# A minibinder against the copper-sensing repressor CsoR

The starting design is a 65-residue minibinder that lays its first and third helices against a largely helical surface of CsoR, a copper-sensing transcriptional repressor from Pirellulaceae. All structures here, and all gains, losses and neutral effects, are computed estimates rather than measurements.

Target sequence: MLSDEDKKKMTNRLRRVVGQVEAVGRMIEADNECVDILMQLSAATGALGKIGEIVLEDHLKASITKTLNNRDPADRQAEIEELIALLRKYADV

Starting binder: DLQERAERLLIELGRIADEFYELVRSGRPPSSPDVERLLRDPESFVEEVIDEIIEVWREMFREGR

Predicted complex (target, then binder):
């Protein structure tokens, strides 16, 4: 679970990405050059990917530590299966 | 297949954890380098597993474009 401080940091990162996406929209309306629009869109995509990476890393740290400290093999297996399901859900979107 | 690789890494984590608890209970020496690393430095081992999974996720994210 993310702390309140971590939630604020992540929300701020996401707000910046929203601003970048909105800027792409304005560039399209203003008939900006295709290369410039694509560069801005690529930057927004990269920033969004970084947010996803941070969220996943934080979740993995908590989940793997919990799994390794759980002495019940059935609970460990269930926790591993939940992580696999998370990865499958992302790939299917 | 990148998704299959990530799933195999997680399955291996479970297998390594199972062997870790068995070796601790029995007192026998580790049967593999991965279990030995977990016994010596659990935090470093966890970081390595996470880094591998994050790298696979990065590839999946870029290919999803």
């Amino acid at each position: 679970m993310l702390s309140d401080e971590d939630k604020k940091k992540m929300t701020n990162r996401l707000r910046r990405v929203v601003g970048q996406v909105e800027a792409v929209g304005r560039m399209i309306e203003a008939d900006n050059e295709c290369v410039d629009i694509l560069m801005q869109l690529s930057a927004a995509t990269g920033a969004l990917g970084k947010i996803g990476e941070i969220v996943l890393e934080d979740h993995l740290k908590a989940s793997i530590t919990k799994t390794l400290n759980n002495r019940d093999p059935a609970d460990r297996q269930a926790e591993i299966e939940e992580l696999i399901a998370l990865l499958r859900k992302y790939a299917d979107v | 297949d990148l998704q299959e690789r990530a799933e195999r890494l997680l399955i291996e984590l479970g297998r390594i954890a199972d062997e870790f608890y068995e070796l601790v209970r029995s007192g026998r020496p580790p049967s593999s380098p991965d279990v030995e690393r977990l016994l010596r430095d659990p935090e470093s081992f966890v970081e390595e597993v996470i880094d591998e999974i994050i790298e696979v996720w990065r590839e999946m994210f870029r290919e999803g474009r």

On binder helix 1, L10, I11 and L13 cover a nonpolar patch formed by target I64, I80, L83, I84 and L87. Salt bridges flank it, from binder E7 to target R88 and from binder D18 to target R76. On helix 3, binder I50, I53 and I54 gather around target L60, while binder R58 pairs with target E53. Each candidate is made from, and compared with, the best design so far, called the parent.

## The surfaces around target E53 and R88

I54F+R58Q is predicted to diminish binding. In the parent, binder I54 rests against target E53, L56, E57 and L60, next to the salt bridge made by binder R58. The candidate has no reliable modelled placement. A rigid ring may crowd this site, and glutamine gives up the charge pairing, but the two effects cannot be separated.

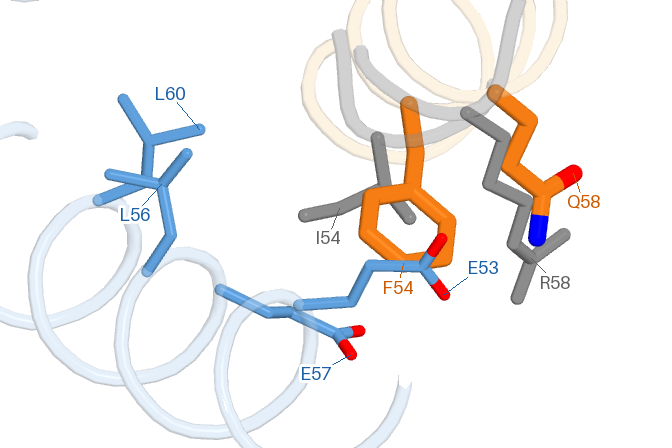
I54F+R58Q beside target E53, L56, E57 and L60, with old side chains gray, new ones orange and target residues blue. Only one of the repeated predictions is pictured each time, with dashes for its possible hydrogen bonds; the discussion ignores those that don't recur across predictions.

With Q3M+F61R, predicted affinity increases, and the candidate becomes the parent. Binder Q3 lies against target R88 and A91, whereas methionine meets R88 and L87, a suitably nonpolar partner. Binder position 61 touches target G49 both before and after. Either swap could supply the gain, which comes despite binder R58 now lying near the like charge of target K50.

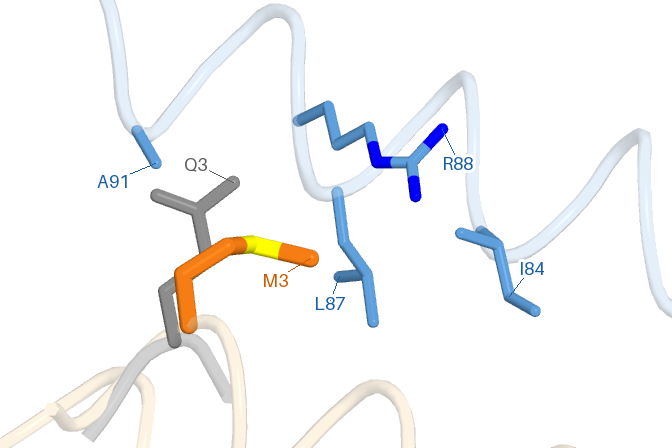
Q3M with target I84, L87, R88 and A91.

M3F+D18N+E47F+R61I scores far below the parent. No trustworthy complex emerges, so only the old contacts offer clues. The swaps remove a likely repulsion between binder E47 and target E57, but they also neutralize the partner of target R76 and replace both residues just adopted.

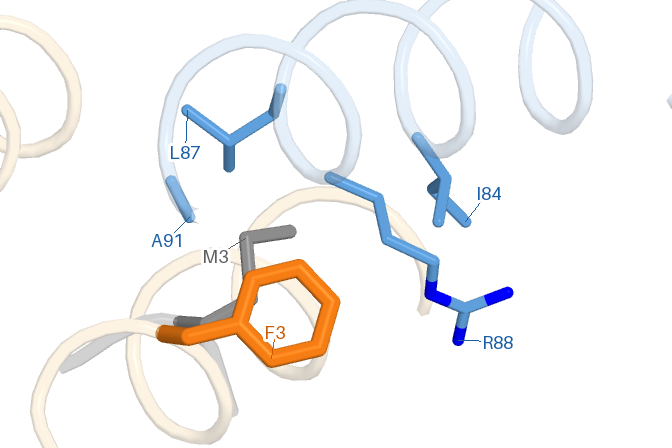
M3F among target I84, L87, R88 and A91.

## The edge beside target E57

I11V+E47R leaves predicted affinity about the same, and the parent stays. Binder R47 turns the repulsion with target E57 into a salt bridge, yet sits near the positive target K61. The shorter binder V11 only grazes target I80 and I84, where isoleucine rests on I84, and binder A17 settles against target R76. These gains and losses may cancel.

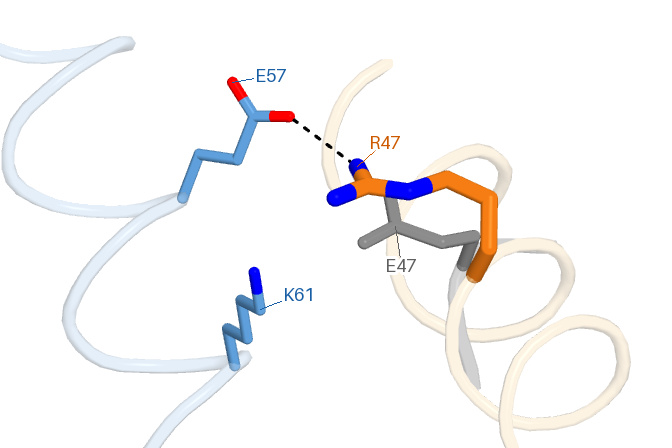
E47R with target E57 and K61.

V24L+D51S is expected to be a stronger binder, and both swaps carry forward. Binder position 24 has no lasting target contact with either side chain. Binder D51 lies near the like charge of target E57, while serine is neutral and makes no steady contact. Relief of that repulsion is a plausible reason, although an effect of leucine within the binder cannot be excluded.

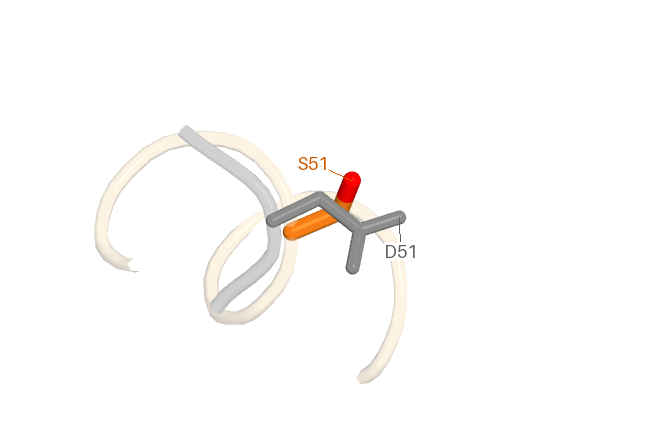
D51S, with no target residue near enough to be drawn.

## Helix 1 and the patch around target I84

Predicted affinity decreases sharply with E7K+L10M+R58E. Binder E7 and R58 form salt bridges in the parent, and reversing them would set lysine against target R88 and glutamate against target E53. That probably explains why the candidate finds no convincing position, though methionine may also disturb the fit of binder L10 on target L83 and I84.

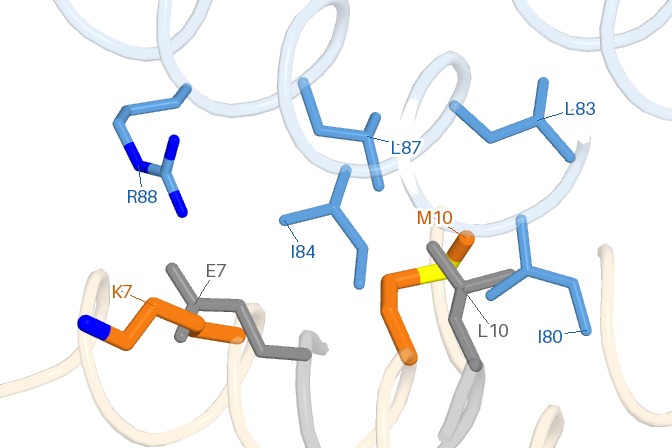
E7K+L10M facing target I80, L83, I84, L87 and R88.

L10G+Y21F is expected to be a much weaker binder. Glycine removes the side chain covering target L83 and I84 and tends to loosen a helix. Binder Y21 lies against target R71 and R76 and hydrogen-bonds to the backbone of target L68, using a hydroxyl that phenylalanine lacks. Either loss could matter, and the new arrangement is uncertain.

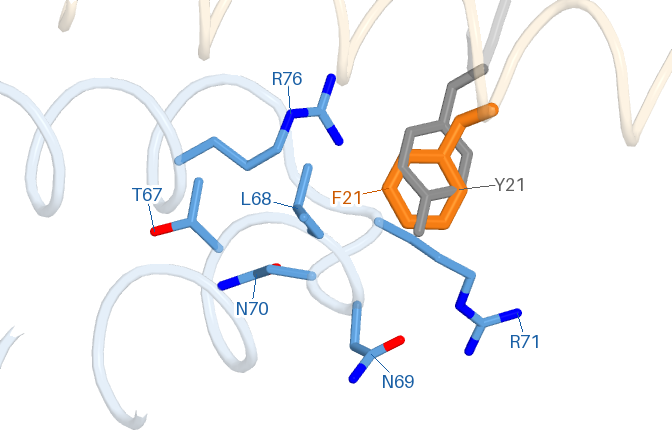
Y21F near target L68, N70, R71 and R76.

L10S+R58Y+R61I also scores far below the parent. Serine is small and polar for the patch that binder L10 covers, tyrosine cannot keep the salt bridge to target E53, and isoleucine replaces the arginine beside target G49. Without a dependable structure, the shared losses at binder positions 10 and 58 only suggest that these sites matter.

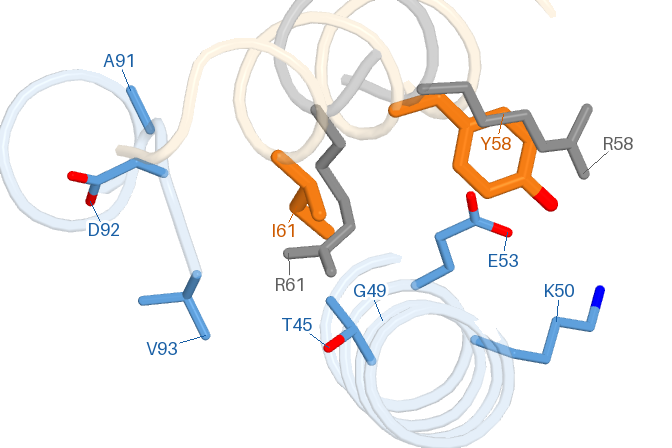
R58Y+R61I laid onto the parent's pose, near target G49, K50, E53 and D92.

M3K+A6G is predicted to diminish binding. Binder M3 lies on target L87 and R88, but lysine merely brushes A91 and D92, perhaps pushed away by the charge of R88. Binder position 6 skims target L87 either way, so any cost of glycine may come through helix stability.

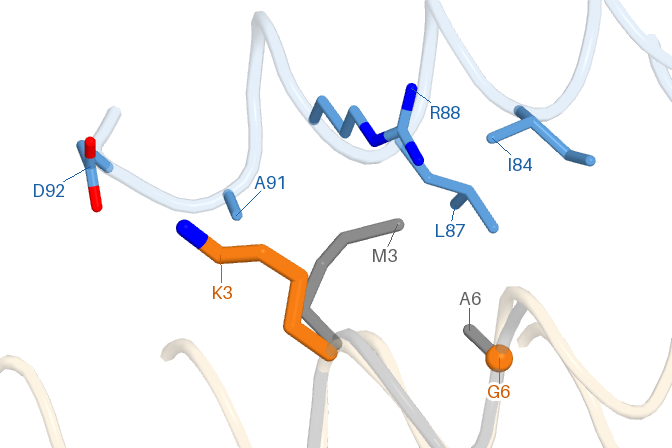
M3K+A6G with target L87, R88, A91 and D92.

## Around target L68 and the C-terminal tail

A17L+I54M+W57H is predicted to boost binding and becomes the parent. Binder A17 hardly reaches target L68 and R76, while leucine contacts both and adds T67. Binder M54 keeps target L56, E57 and L60 and adds E53. Binder W57 lies on target E53 and L56; histidine keeps L56, meets A91 and hydrogen-bonds to the backbone of Y90.

Elsewhere, binder R61 gains a salt bridge to target E53 and contact with D92. Binder R58 is no longer close to target K50, and binder L13 loses target L68. Fuller packing and new polar contacts may both contribute, but no swap is tested alone.

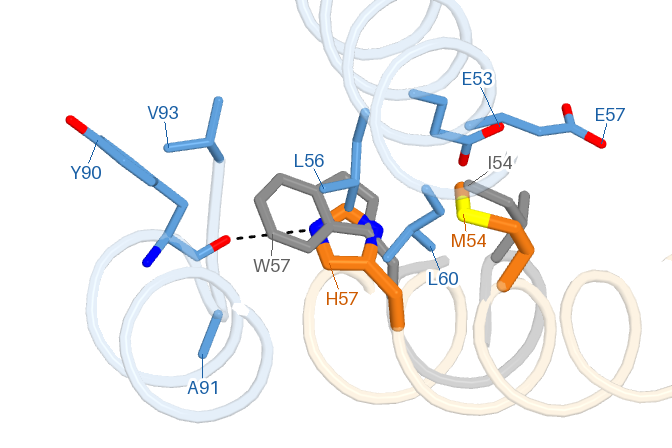
I54M+W57H against target E53, L56, L60, Y90 and A91.

With M3Q+D18H+P42Q+V49I, predicted affinity decreases steeply. The candidate cannot be placed with confidence. Binder P42 and V49 only graze target L68 and I64, respectively, so the more obvious costs are losing the acidic partner of target R76 and the methionine on target L87. Replacing proline could also alter the binder's shape.

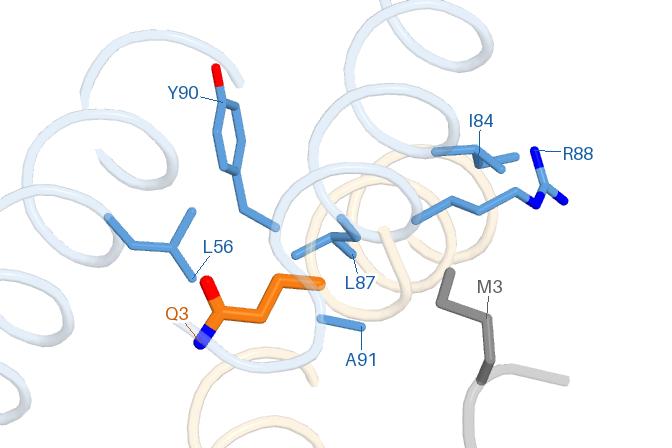
M3Q laid onto the parent's pose, near target I84, L87, R88 and A91.

M3Q+M54I+R61F, which restores three starting residues, scores far below the parent. Binder R61 pairs with target E53, touches G49, D92 and V93, and hydrogen-bonds to the V93 backbone. Phenylalanine meets only target T45 and G49, and binder H57 loses its hold on target Y90 and A91. Binder position 3 trades target L87 for A91, while position 54 keeps its partners. The lost network at the tail therefore seems the likeliest cause.

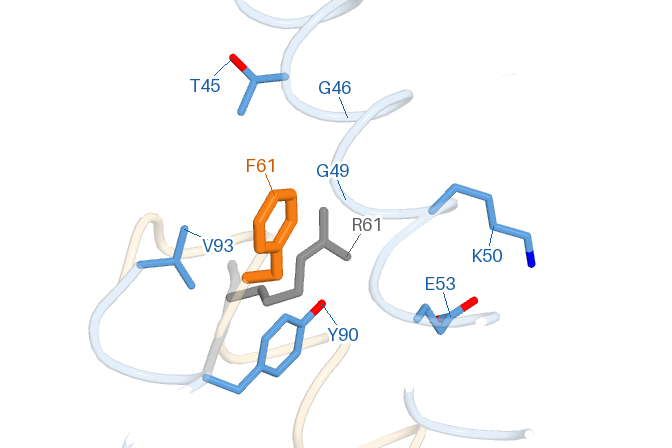
R61F with target T45, G49, E53, Y90 and V93.

E7D+D18Q+P42E+R61L is predicted to diminish binding greatly. No clear binding mode emerges, and salt bridges across the interface are at stake. Aspartate may be too short to reach target R88, glutamine has no charge for target R76, and leucine cannot pair with target E53. Glutamate at binder position 42 may also bring a charge near the nonpolar target L68.

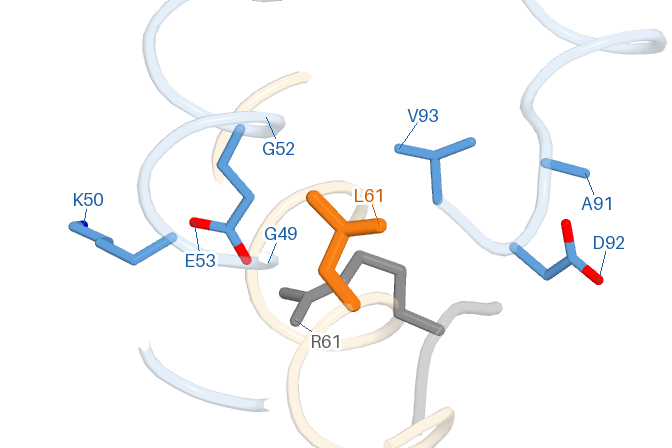
R61L laid onto the parent's pose, beside target G49, E53, D92 and V93.

## The core around target L60 and I64

I50H+I53L is expected to be a far weaker binder. In the parent, binder I50 lies across target E57, L60 and K61, and binder I53 touches target L60 and L87. The candidate's own contacts are uncertain, but histidine is the larger chemical change, placing a polar ring where an aliphatic side chain covers target L60.

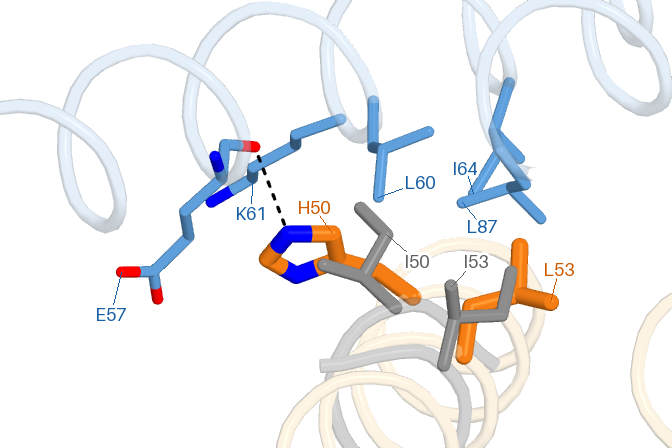
I50H+I53L with target E57, L60, K61, I64 and L87.

L13F+F45Y+E47D+I53L scores above the parent and replaces it. Binder F13 keeps leucine's contacts with target I64 and I80 and extends to T67, which may account for the gain. Binder positions 45 and 47 have no steady target contact before or after, and binder L53 keeps target L60 but loses L87. Since I53L is tolerated here, I50H is the likelier culprit in the previous candidate.

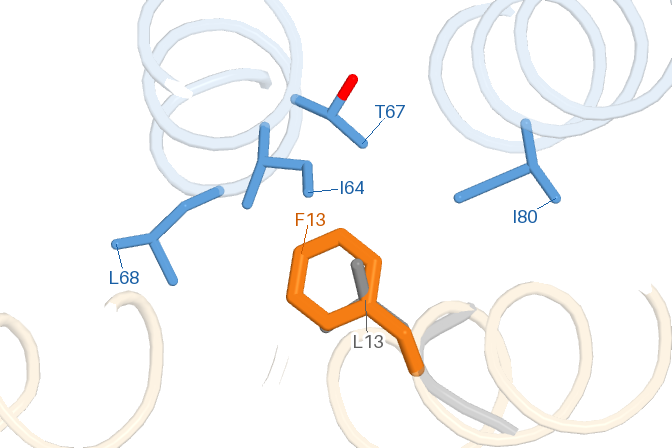
L13F among target I64, T67, L68 and I80.

## The rims near target D92 and R76

E52Q+G64N scores about level with the parent and is not carried forward. Binder position 52 has no regular target partner in either form. Asparagine at binder position 64 rests on target D92, which glycine scarcely reaches, but this peripheral contact appears to add little.

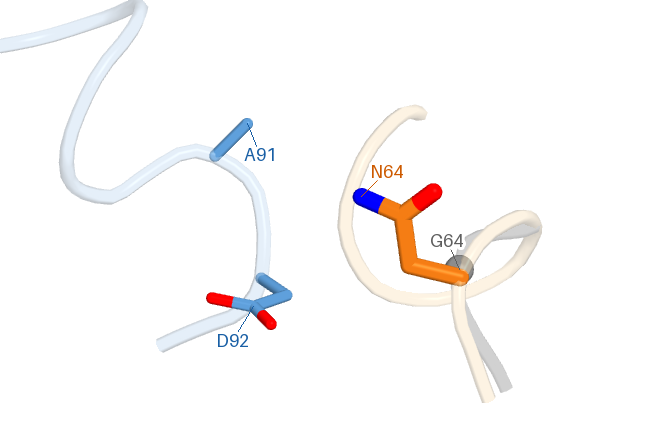
G64N beside target A91 and D92.

F13L+L17Y+Y21V+M54Q brings a large decrease in predicted affinity. The complex is too uncertain to show new contacts. Valine cannot make binder Y21's hydrogen bond to target L68, and tyrosine may overfill the space binder L17 occupies among target T67, L68 and R76. The other swaps shrink binder position 13 and put a polar amide by target L56 and L60.

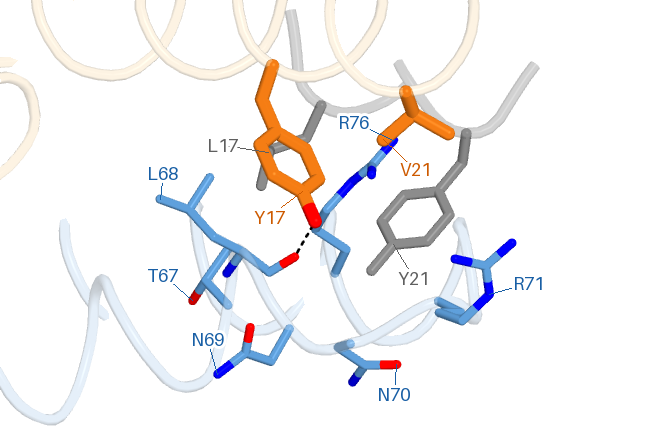
L17Y+Y21V with target T67, L68, R71 and R76.

## The whole interface

The best design carries Q3M+L13F+A17L+V24L+F45Y+E47D+D51S+I53L+I54M+W57H+F61R. It scores far above the starting design, and its interface is predicted with confidence.

Final binder: DLMERAERLLIEFGRILDEFYELLRSGRPPSSPDVERLLRDPESYVDEVISELMEVHREMRREGR

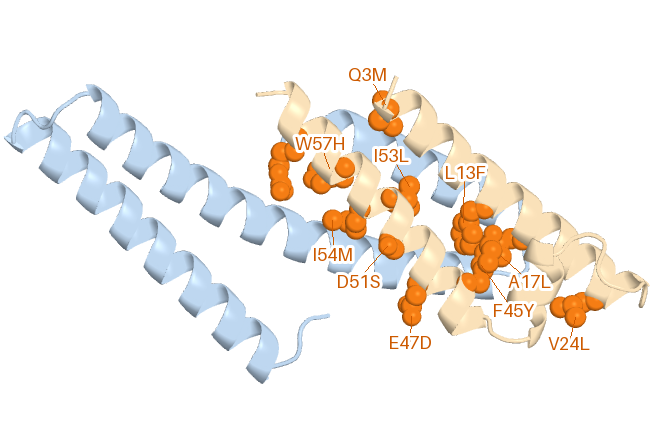
The final complex, with the target pale blue, the binder pale orange and side chains that differ from the start as orange spheres.

The predictions favor a nonpolar core shared between two binder helices. On helix 1, binder M3 covers target L87, L10 covers target I80, L83 and I84, and F13 and L17 extend over target I64, T67 and L68. On helix 3, binder V46, I50, L53 and M54 follow the target from I64 to L56.

Around this core, they favor matched polar groups: acids at binder positions 7 and 18 for target R88 and R76, and arginines at 58 and 61 for target E53. Binder Y21 and H57 hydrogen-bond to the target backbone, in the final model at L68 and V93, respectively. Neutral serine appears preferable to aspartate at binder position 51, near target E57.

Because the swaps come in groups, each preference is an inference. The predictions argue against reversing or neutralizing the salt bridges, shrinking binder L10, replacing binder Y21, or putting polar side chains at binder positions 50 and 54.